# Antibody Fv design against Pseudomonas tellurium resistance protein TerB

Target sequence: MVSETSELLVTLDKLILSLKCTGKTGPAEFFAKKSIELQAGGTADAALQGLSTCIAIAQYGDFTFSEERLLEAVVEAAIRGRN

Starting Fv, numbered sequentially along each chain: VH: QVQLVQSGAEVKKPGSSVKVSCKASGGSFSSQAYSWVRQAPGQGLEWMGGIFLPFGTANYAQKFQGRVTITADESTSTAYMELSSLRSEDTAVYYCARNNLKSNALEFWGQGTLVTVSS VL: DIVMTQSPDSLAVSLGERATINCKSSQSLLDSIRPLYKLAWYQQKPGQPPKLLIYWASTRASGVPDRFSGSGSGTDFTLTISSLQAEDVAVYYCQQTLGSTSTFGQGTKVEIK

Co-folded model of the target and the binder:
């Protein structure tokens, strides 16, 4: 059984990997920190909230088309996980 | 309350550079986005660029690409905008503003810094 | 860059009457995930920095009076002041907040007739 948190973490991993491969270390570090926070009991709710509302930050990251699609999936999964 | 306090007015010669500071208080600096907007006398607002500190990246309007550099110093909670190769057309009030991260709208504004470029 | 065009350039309205300002973008401002438009409105009085009025095309910012409303979709947006008051004399700007860069309209000056 794949929980909504597991789906989010998988999608985050795909996004992080792409960002590292395309040389976007600042954005990659940001999402890696969110992945760690999601897996920690004391910070998971705040990380989930932050991810569910972060679509506007795409404009600061110079994402490729595929990275934008992955970010959209991350935000969608985070919204589902909050509800 | 969030407060943005900018450096004082400057008079510059053509061909020189200016660096305007914007000190933030009343919130977490390192998690925010900041924009720079200018307004020439009697003219409208012109977005110059912005920085999202968690990414450490800046984006610039095409008009200013190559002349503007936006940076930040987390230890002093201060954002900077440097404009090089100044011309008389660069005479304006320069504002810093903090973006709302959901809407990207400019929610909090500094008081403005007048930069006058004259020969 | 996305071009933002306001109309009219200036507008004279009697106290208590409706003022309507239009803003048109060169491309859709629809957010890529949520059904909302990345369009903001600002008020600027002489000698002051701009003040945010509206974001997401129609959401009032905190502390903004109910007489200010925003509407529109796609590329066409409207700011309405339902009953103009003396303190509403200002220049109003629209701004697109969608792209990696941002753009303001040229502004609309509102005066008392």
């Amino acid at each position: 059984m794949v929980s909504e948190t597991s789906e989010l973490l998988v999608t985050l991993d795909k996004l992080i990997l792409s960002l590292k491969c395309t040389g976007k270390t600042g954005p990659a570090e940001f999402f890696a920190k969110k992945s760690i926070e999601l897996q920690a009991g004391g910070t998971a709710d705040a990380a989930l909230q932050g991810l569910s509302t972060c679509i506007a930050i795409a404009q600061y990251g110079d994402f490729t088309f595929s990275e934008e699609r992955l970010l959209e999936a991350v935000v969608e999964a985070a919204i589902r996980g909050r509800n | 309350q969030v407060q943005l306090v900018q450096s004082g007015a400057e008079v510059k010669k053509p061909g020189s550079s200016v660096k305007v500071s914007c000190k933030a208080s009343g919130g977490s600096f390192s998690s925010q986005a900041y924009s720079w907007v200018r307004q020439a006398p009697g003219q409208g607002l012109e977005w110059m660029g912005g920085i999202f500190l968690p990414f450490g990246t800046a984006n610039y309007a095409q008009k200013f690409q190559g002349r503007v550099t936006i940076t930040a110093d987390e230890s002093t909670s201060t954002a900077y905008m440097e404009l090089s190769s100044l011309r008389s057309e660069d005479t304006a009030v320069y504002y810093c503003a903090r973006n709302n991260l959901k809407s990207n709208a400019l929610e909090f504004w500094g008081q403005g810094t007048l930069v006058t470029v004259s020969s | 860059d996305i071009v933002m065009t306001q109309s009219p350039d200036s507008l004279a309205v009697s106290l208590g009457e409706r003022a309507t300002i239009n803003c048109k973008s060169s491309q859709s401002l629809l957010d890529s995930i949520r059904p909302l438009y990345k369009l903001a409105w600002y008020q600027q009085k002489p000698g002051q920095p701009p003040k945010l009025l509206i974001y997401w095309a129609s959401t009032r910012a905190s502390g903004v009076p109910d007489r200010f409303s925003g509407s529109g979709s796609g590329t066409d947006f409207t700011l309405t002041i339902s009953s103009l008051q003396a303190e509403d004399v200002a220049v109003y700007y629209c701004q697109q907040t969608l792209g990696s860069t941002s753009t303001f309209g040229q502004g609309t000056k509102v005066e008392i007739k």

The structures and effects on binding described here were predicted rather than measured, and are best read as informed guesses.

## Heavy and light loops around target I55 to Y60

The first candidate combined heavy N104T with light I33L, L98V and S100G. Heavy N104 had hydrogen-bonded to target Q59 and Y60, and light I33 had rested against target I55, E72 and V75. Light S100 had touched target Q59, while light L98 had no lasting contact.

The set was computed to be about neutral, so the starting design remained the baseline. Heavy T104 met target Q59 without a hydrogen bond, light L33 kept only target I55, and light G100 grazed target Q59. Several interactions disappeared, but new hydrogen bonds from light S32 to target E68 and from light K38 to target Q59 may have compensated.

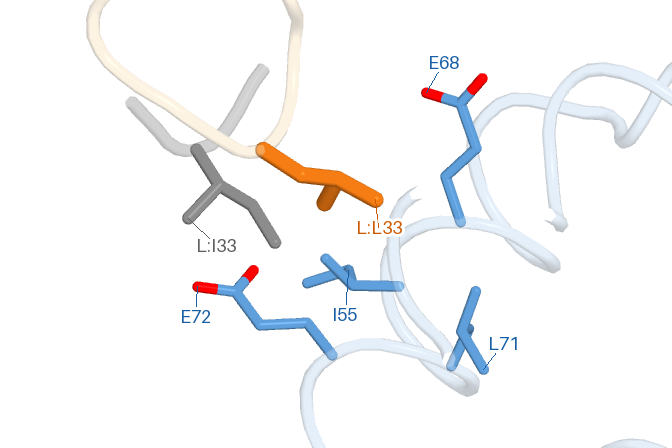
Light I33L near target I55, E68, L71 and E72, with the old binder laid onto the new pose, the old side chain gray, the new one orange and target residues blue. In every panel, a dashed line is a polar contact in that particular model; the text goes by what most predictions agree on, which may be fewer bonds.

Heavy F52P came with light L98F. The heavy F52 ring had lain against target I57 and Y60, whereas light L98 had no regular partner. The computed effect was negligible, and neither mutation was kept. Proline retained only target Y60, and light F98 brushed target Q59. Heavy P54 picked up target I57, perhaps covering for the missing ring.

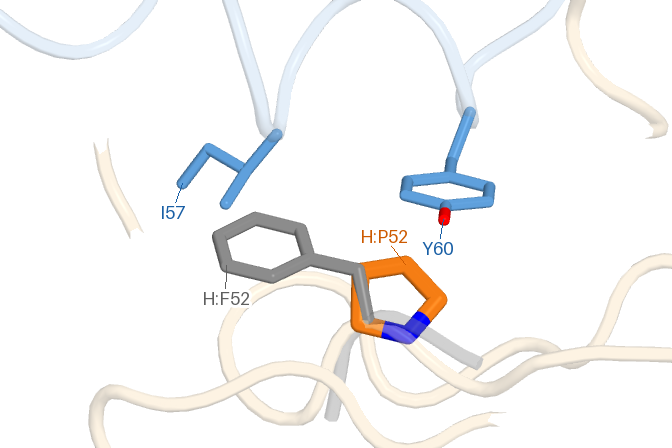
Heavy F52P beside target I57 and Y60.

Heavy F52W, on its own, enlarged that same ring beside target I57 and Y60. It was computed to be unfavorable and was dropped. No reliable pose emerged, so its contacts could not be read. Since the smaller proline had been tolerated in a pair, tryptophan may have been too bulky here.

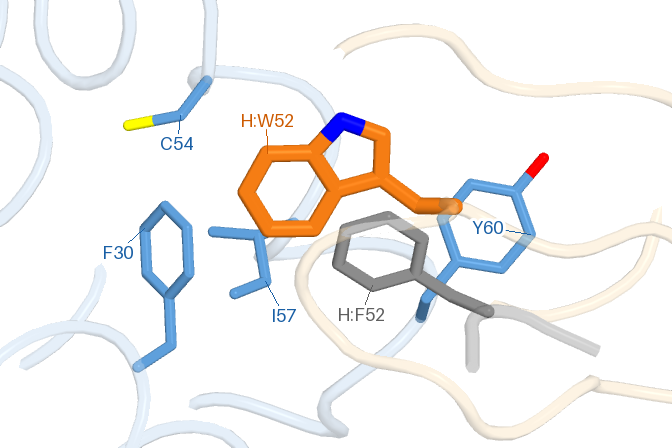
Heavy F52W with target F30, C54, I57 and Y60.

Light K38R replaced a CDR-L1 lysine that had only grazed target A56. This mutation was computed to be favorable and entered the baseline. The arginine lightly touched target I55 and A56, and light I33 gained contact with target E76. The broader guanidinium group may have adjusted how the loop sat, although its own contacts explained little.

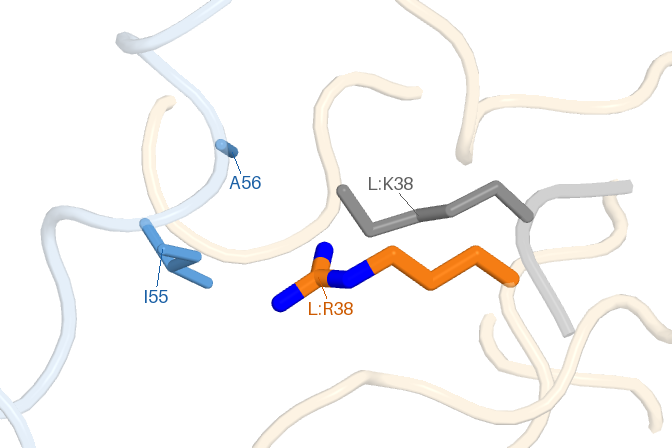
Light K38R next to target I55 and A56.

## The loop margins and heavy position 99

In CDR-H2, heavy L53P altered a residue with no consistent target contact. The proline was computed to be favorable and was carried forward. It made no lasting contact either. Proline restricts the backbone, so it may have steadied the loop that presented heavy F52, P54 and F55 to the target.

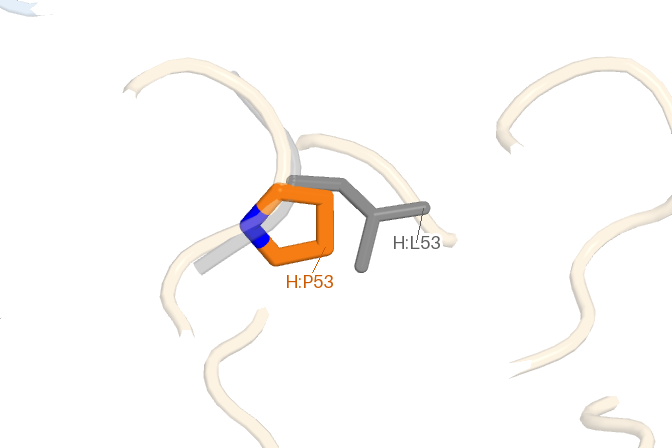
Heavy L53P, with no target residue close enough to be drawn.

Heavy Q32N shortened a CDR-H1 side chain that had no steady partner on the target. The computed result was essentially unchanged, and the baseline kept glutamine. Asparagine also stayed unengaged, and heavy F55 lost its contact with target F31, apparently at little cost.

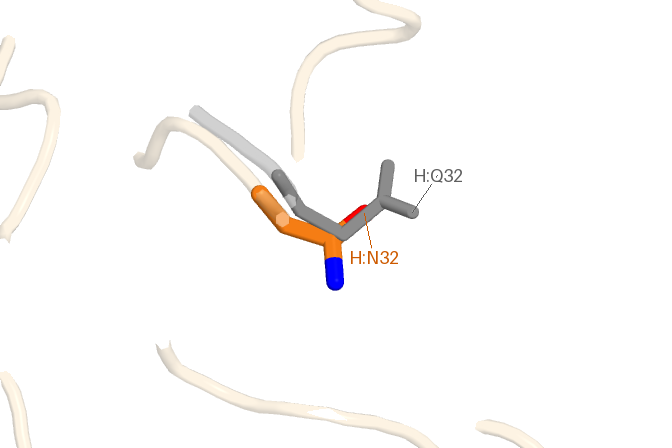
Heavy Q32N, with no target residue in drawing range.

The next candidate paired heavy I51E with heavy N99Y. The isoleucine had just brushed target Y60, while the asparagine, in CDR-H3, had hydrogen-bonded to it. Together the mutations were computed to be unfavorable and were set aside.

Heavy E51 still brushed target Y60, but heavy Y99 leaned on target A56 instead, and heavy N104 lost its hold on target A56 and Q59. The large ring may have crowded CDR-H3, or glutamate may have suited a formerly hydrophobic position poorly.

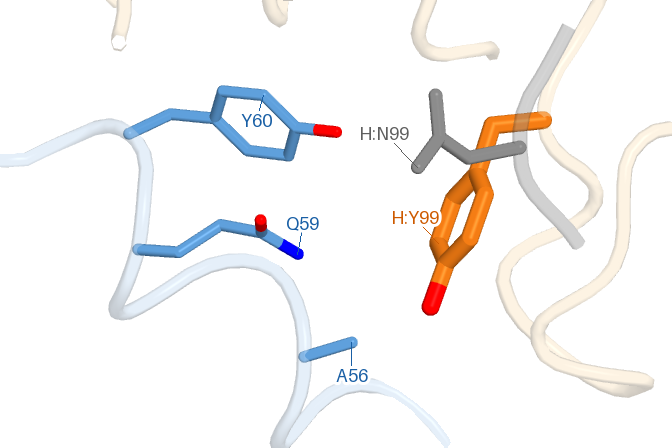
Heavy N99Y among target A56, Q59 and Y60.

Light L29F enlarged a CDR-L1 residue that had no stable contact with the target. Computed to be favorable, this candidate became the baseline. The phenylalanine stayed out of the interface, yet backbone-to-backbone hydrogen bonds appeared between heavy L101 and target A56 and between heavy K102 and target T53. Meanwhile light I33 let go of target V75 and E76. Altered packing within the light chain may have shifted the Fv so that CDR-H3 met the target's backbone.

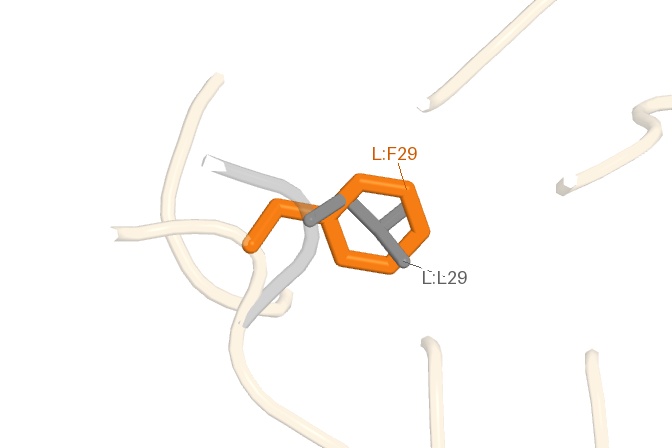
Light L29F, with the old binder laid onto the new pose and no target residue near enough to show.

Heavy N99M and K102E were tried together. The asparagine had hydrogen-bonded to target Y60, and the lysine had lain against target T53 and bonded to it backbone to backbone. The pair was computed to be unfavorable, leaving the baseline as it was.

Methionine scarcely reached target Y60, and glutamate touched target T53 without the backbone bond. Heavy L101 also lost its backbone bond to target A56. These polar losses probably outweighed a hydrogen bond gained from heavy T57 to the backbone of target Y60, but neither mutation could be blamed alone.

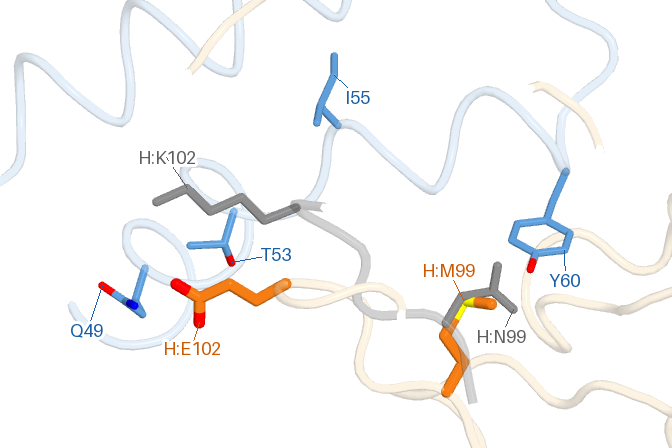
Heavy K102E and N99M with target Q49, T53, I55 and Y60.

Another candidate joined heavy S30R, S31N and S103L with light T97P. None of the serines had a persistent target contact, and light T97 had only skimmed target Q59. The combination was computed to be favorable, and all four mutations were kept.

The new residues touched the target no more than the old ones had. However, heavy S35 gained a hydrogen bond to target Y60, heavy N99 settled against that same tyrosine, and heavy N59 reached target D62. The benefit was probably indirect, through a closer fit around target Y60, and could not be assigned to one mutation.

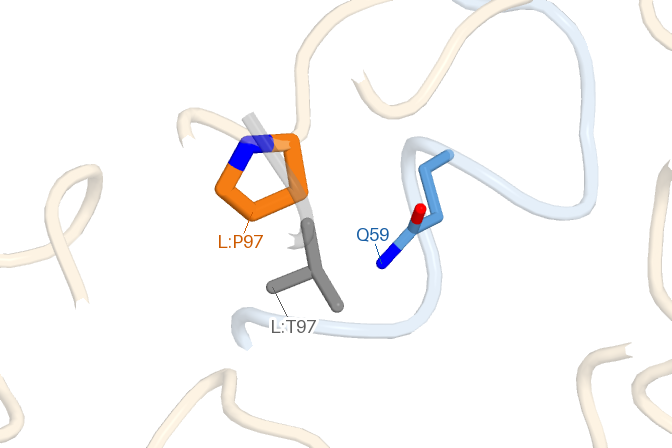
Light T97P beside target Q59.

## The CDR-H2 and CDR-H3 contact surface

Heavy F55D put a small, charged side chain in place of a ring that had nestled among target P27, F30, I57, Y60, G61 and F63. It was computed to be strongly unfavorable and was discarded. The variant could not be placed on the target with confidence. Aspartate presumably could not cover this largely hydrophobic patch, where burying a charge would also be costly.

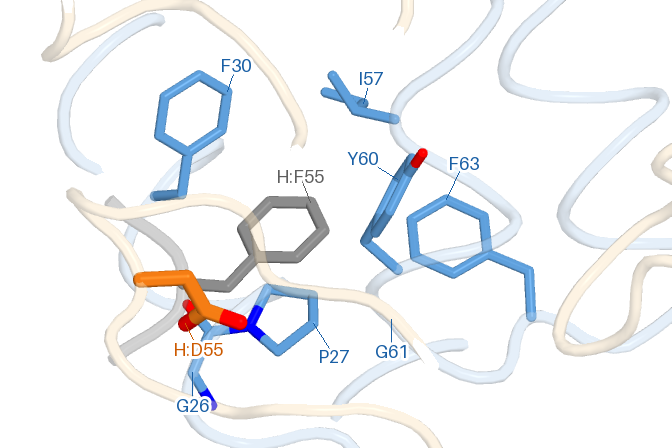
Heavy F55D laid onto the earlier design's pose, with target G26, P27, F30, I57, Y60, G61 and F63.

Heavy T57S accompanied heavy N99D. The threonine had been in marginal contact with target Y60, while the asparagine had both pressed against it and hydrogen-bonded to it. This pair was computed to be unfavorable and was not retained.

Both new residues preserved those contacts, but the backbone bonds from heavy L101 and K102 to target A56 and T53 vanished. A hydrogen bond to target Y60 thus seemed insufficient by itself. Every candidate that replaced heavy N99 lost contacts elsewhere in CDR-H3, suggesting that a small, neutral amide suited the loop, although each carried a second mutation.

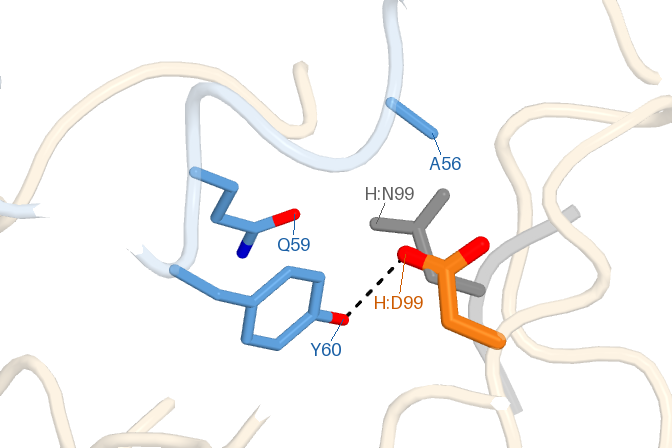
Heavy N99D near target A56, Q59 and Y60.

Heavy N104W changed a residue that by then sat against target I55 and A56. The computed effect was highly unfavorable, and asparagine stayed. Tryptophan touched the same residues, but heavy L101 and K102 lost their backbone bonds to the target, and heavy N59 parted from target D62. The indole may have wedged CDR-H3 away, which would fit the earlier tolerance of a small threonine in a combined candidate.

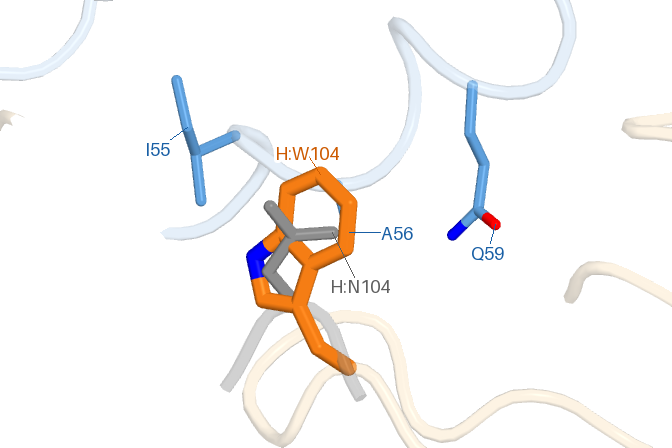
Heavy N104W with target I55, A56 and Q59.

## CDR-L1 and the neighboring CDR-H3 loop

Light Y37R was combined with light A57T. The tyrosine had leaned on target I55 and hydrogen-bonded to target E76, while the alanine, in CDR-L2, had no steady contact. The two mutations were computed to be favorable and joined the baseline.

Neither new residue engaged the target consistently. Heavy N104 lost target I55, and light R38 came near the similarly charged target R69, so the contact changes did not explain the gain. Extra positive charge may have suited the acidic target E68, E72 and E76, but the two mutations were never separated.

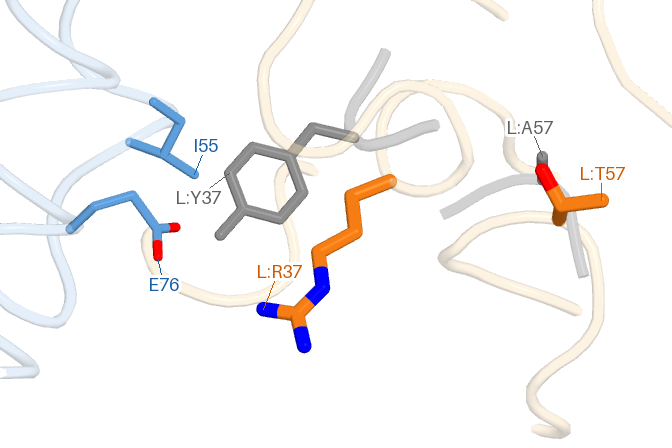
Light Y37R and A57T with target I55 and E76.

Heavy L101F replaced a leucine that had fitted against target A56 and I57 while its backbone bonded to those of target I55 and A56. The larger residue was computed to be unfavorable and was left out. Phenylalanine kept the side-chain contacts but not the backbone bonds, and the bond between heavy K102 and target T53 went too. The ring probably held the two backbones too far apart.

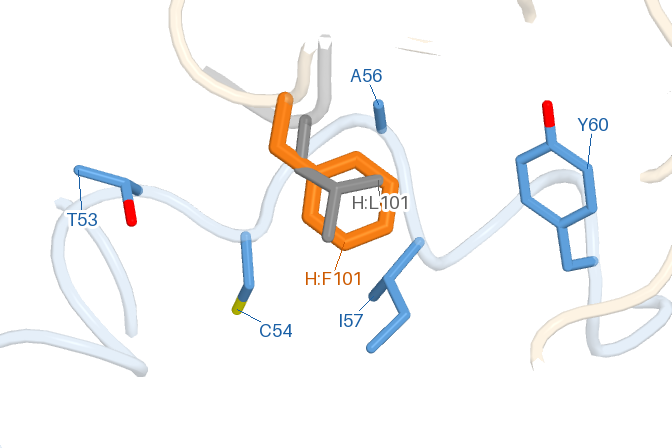
Heavy L101F among target T53, C54, A56, I57 and Y60.

Light I33V trimmed a residue that had lain along target E72, A73 and E76, with a backbone hydrogen bond to target E72. Though conservative, the mutation was computed to be unfavorable, so isoleucine remained. Valine made no lasting target contact and may have been too short to reach the helix. Leucine, as large as isoleucine, had kept a contact in the first candidate, albeit in a different background.

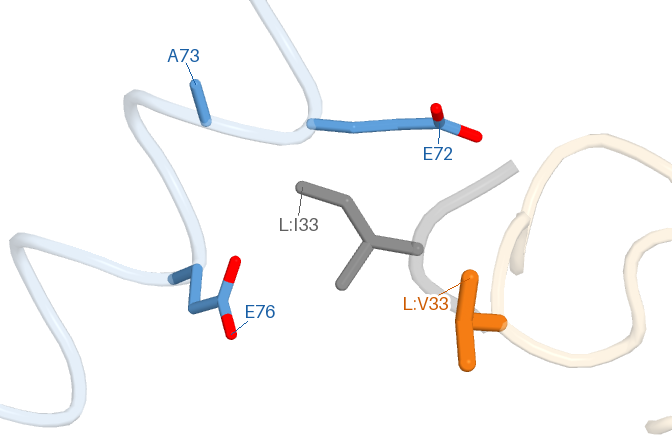
Light I33V near target E72, A73 and E76.

Light R38Y removed an arginine that now formed salt bridges with target E68 and E72 while lying close to target R69. The exchange was computed to be unfavorable and was not adopted. Tyrosine rested on target I55 instead, and heavy L101 lost its backbone bonds to target I55 and A56. The salt bridges probably outweighed any repulsion, and arginine's earlier advantage over lysine suggested that shape mattered as well as charge.

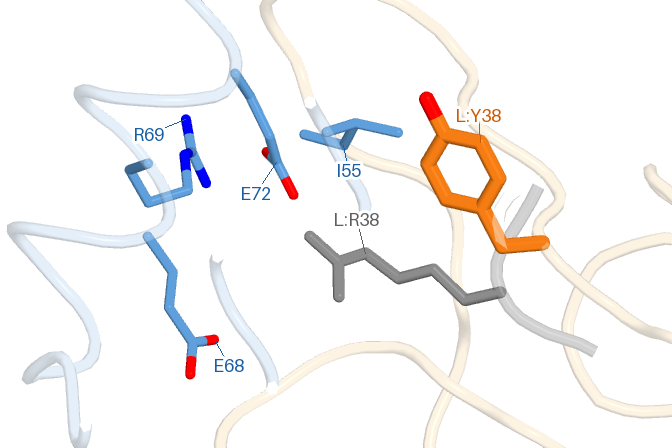
Light R38Y with target I55, E68, R69 and E72.

## The whole interface

The best design carried heavy S30R, S31N, L53P and S103L, with light L29F, Y37R, K38R, A57T and T97P. It was computed to be far more favorable than the start, and its interface was predicted with confidence.

Final Fv: VH: QVQLVQSGAEVKKPGSSVKVSCKASGGSFRNQAYSWVRQAPGQGLEWMGGIFPPFGTANYAQKFQGRVTITADESTSTAYMELSSLRSEDTAVYYCARNNLKLNALEFWGQGTLVTVSS VL: DIVMTQSPDSLAVSLGERATINCKSSQSFLDSIRPLRRLAWYQQKPGQPPKLLIYWTSTRASGVPDRFSGSGSGTDFTLTISSLQAEDVAVYYCQQPLGSTSTFGQGTKVEIK

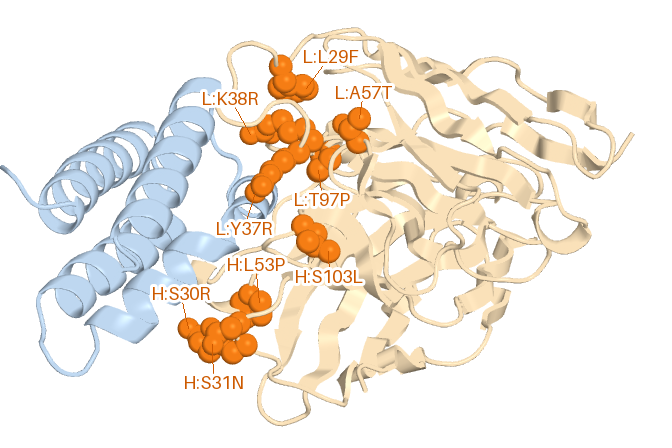
The whole final complex, with the target pale blue, the binder pale orange and side chains that differ from the start as orange spheres.

The predictions favored a binder that covered the hydrophobic patch around target F30, I57 and Y60 with nonpolar rings, chiefly heavy F55, supported by heavy F52 and P54. Small, neutral polar residues, heavy S35 and N99, hydrogen-bonded to target Y60. Leucine at heavy 101 and a compact residue at heavy 104 appeared to let CDR-H3 pair with the backbone of target T53, I55 and A56. Along the target's charged helix, the preferred arrangement had light I33 for packing, light R38 and R34 facing glutamates, and light D31 facing target R69.

Gains often came from outside direct contact, as with heavy P53 and light F29. The predictions argued against aspartate at heavy 55, tryptophan at heavy 52 or 104, phenylalanine at heavy 101, a shorter side chain at light 33 and loss of the arginine at light 38. More tentatively, they also favored leaving heavy N99 in place.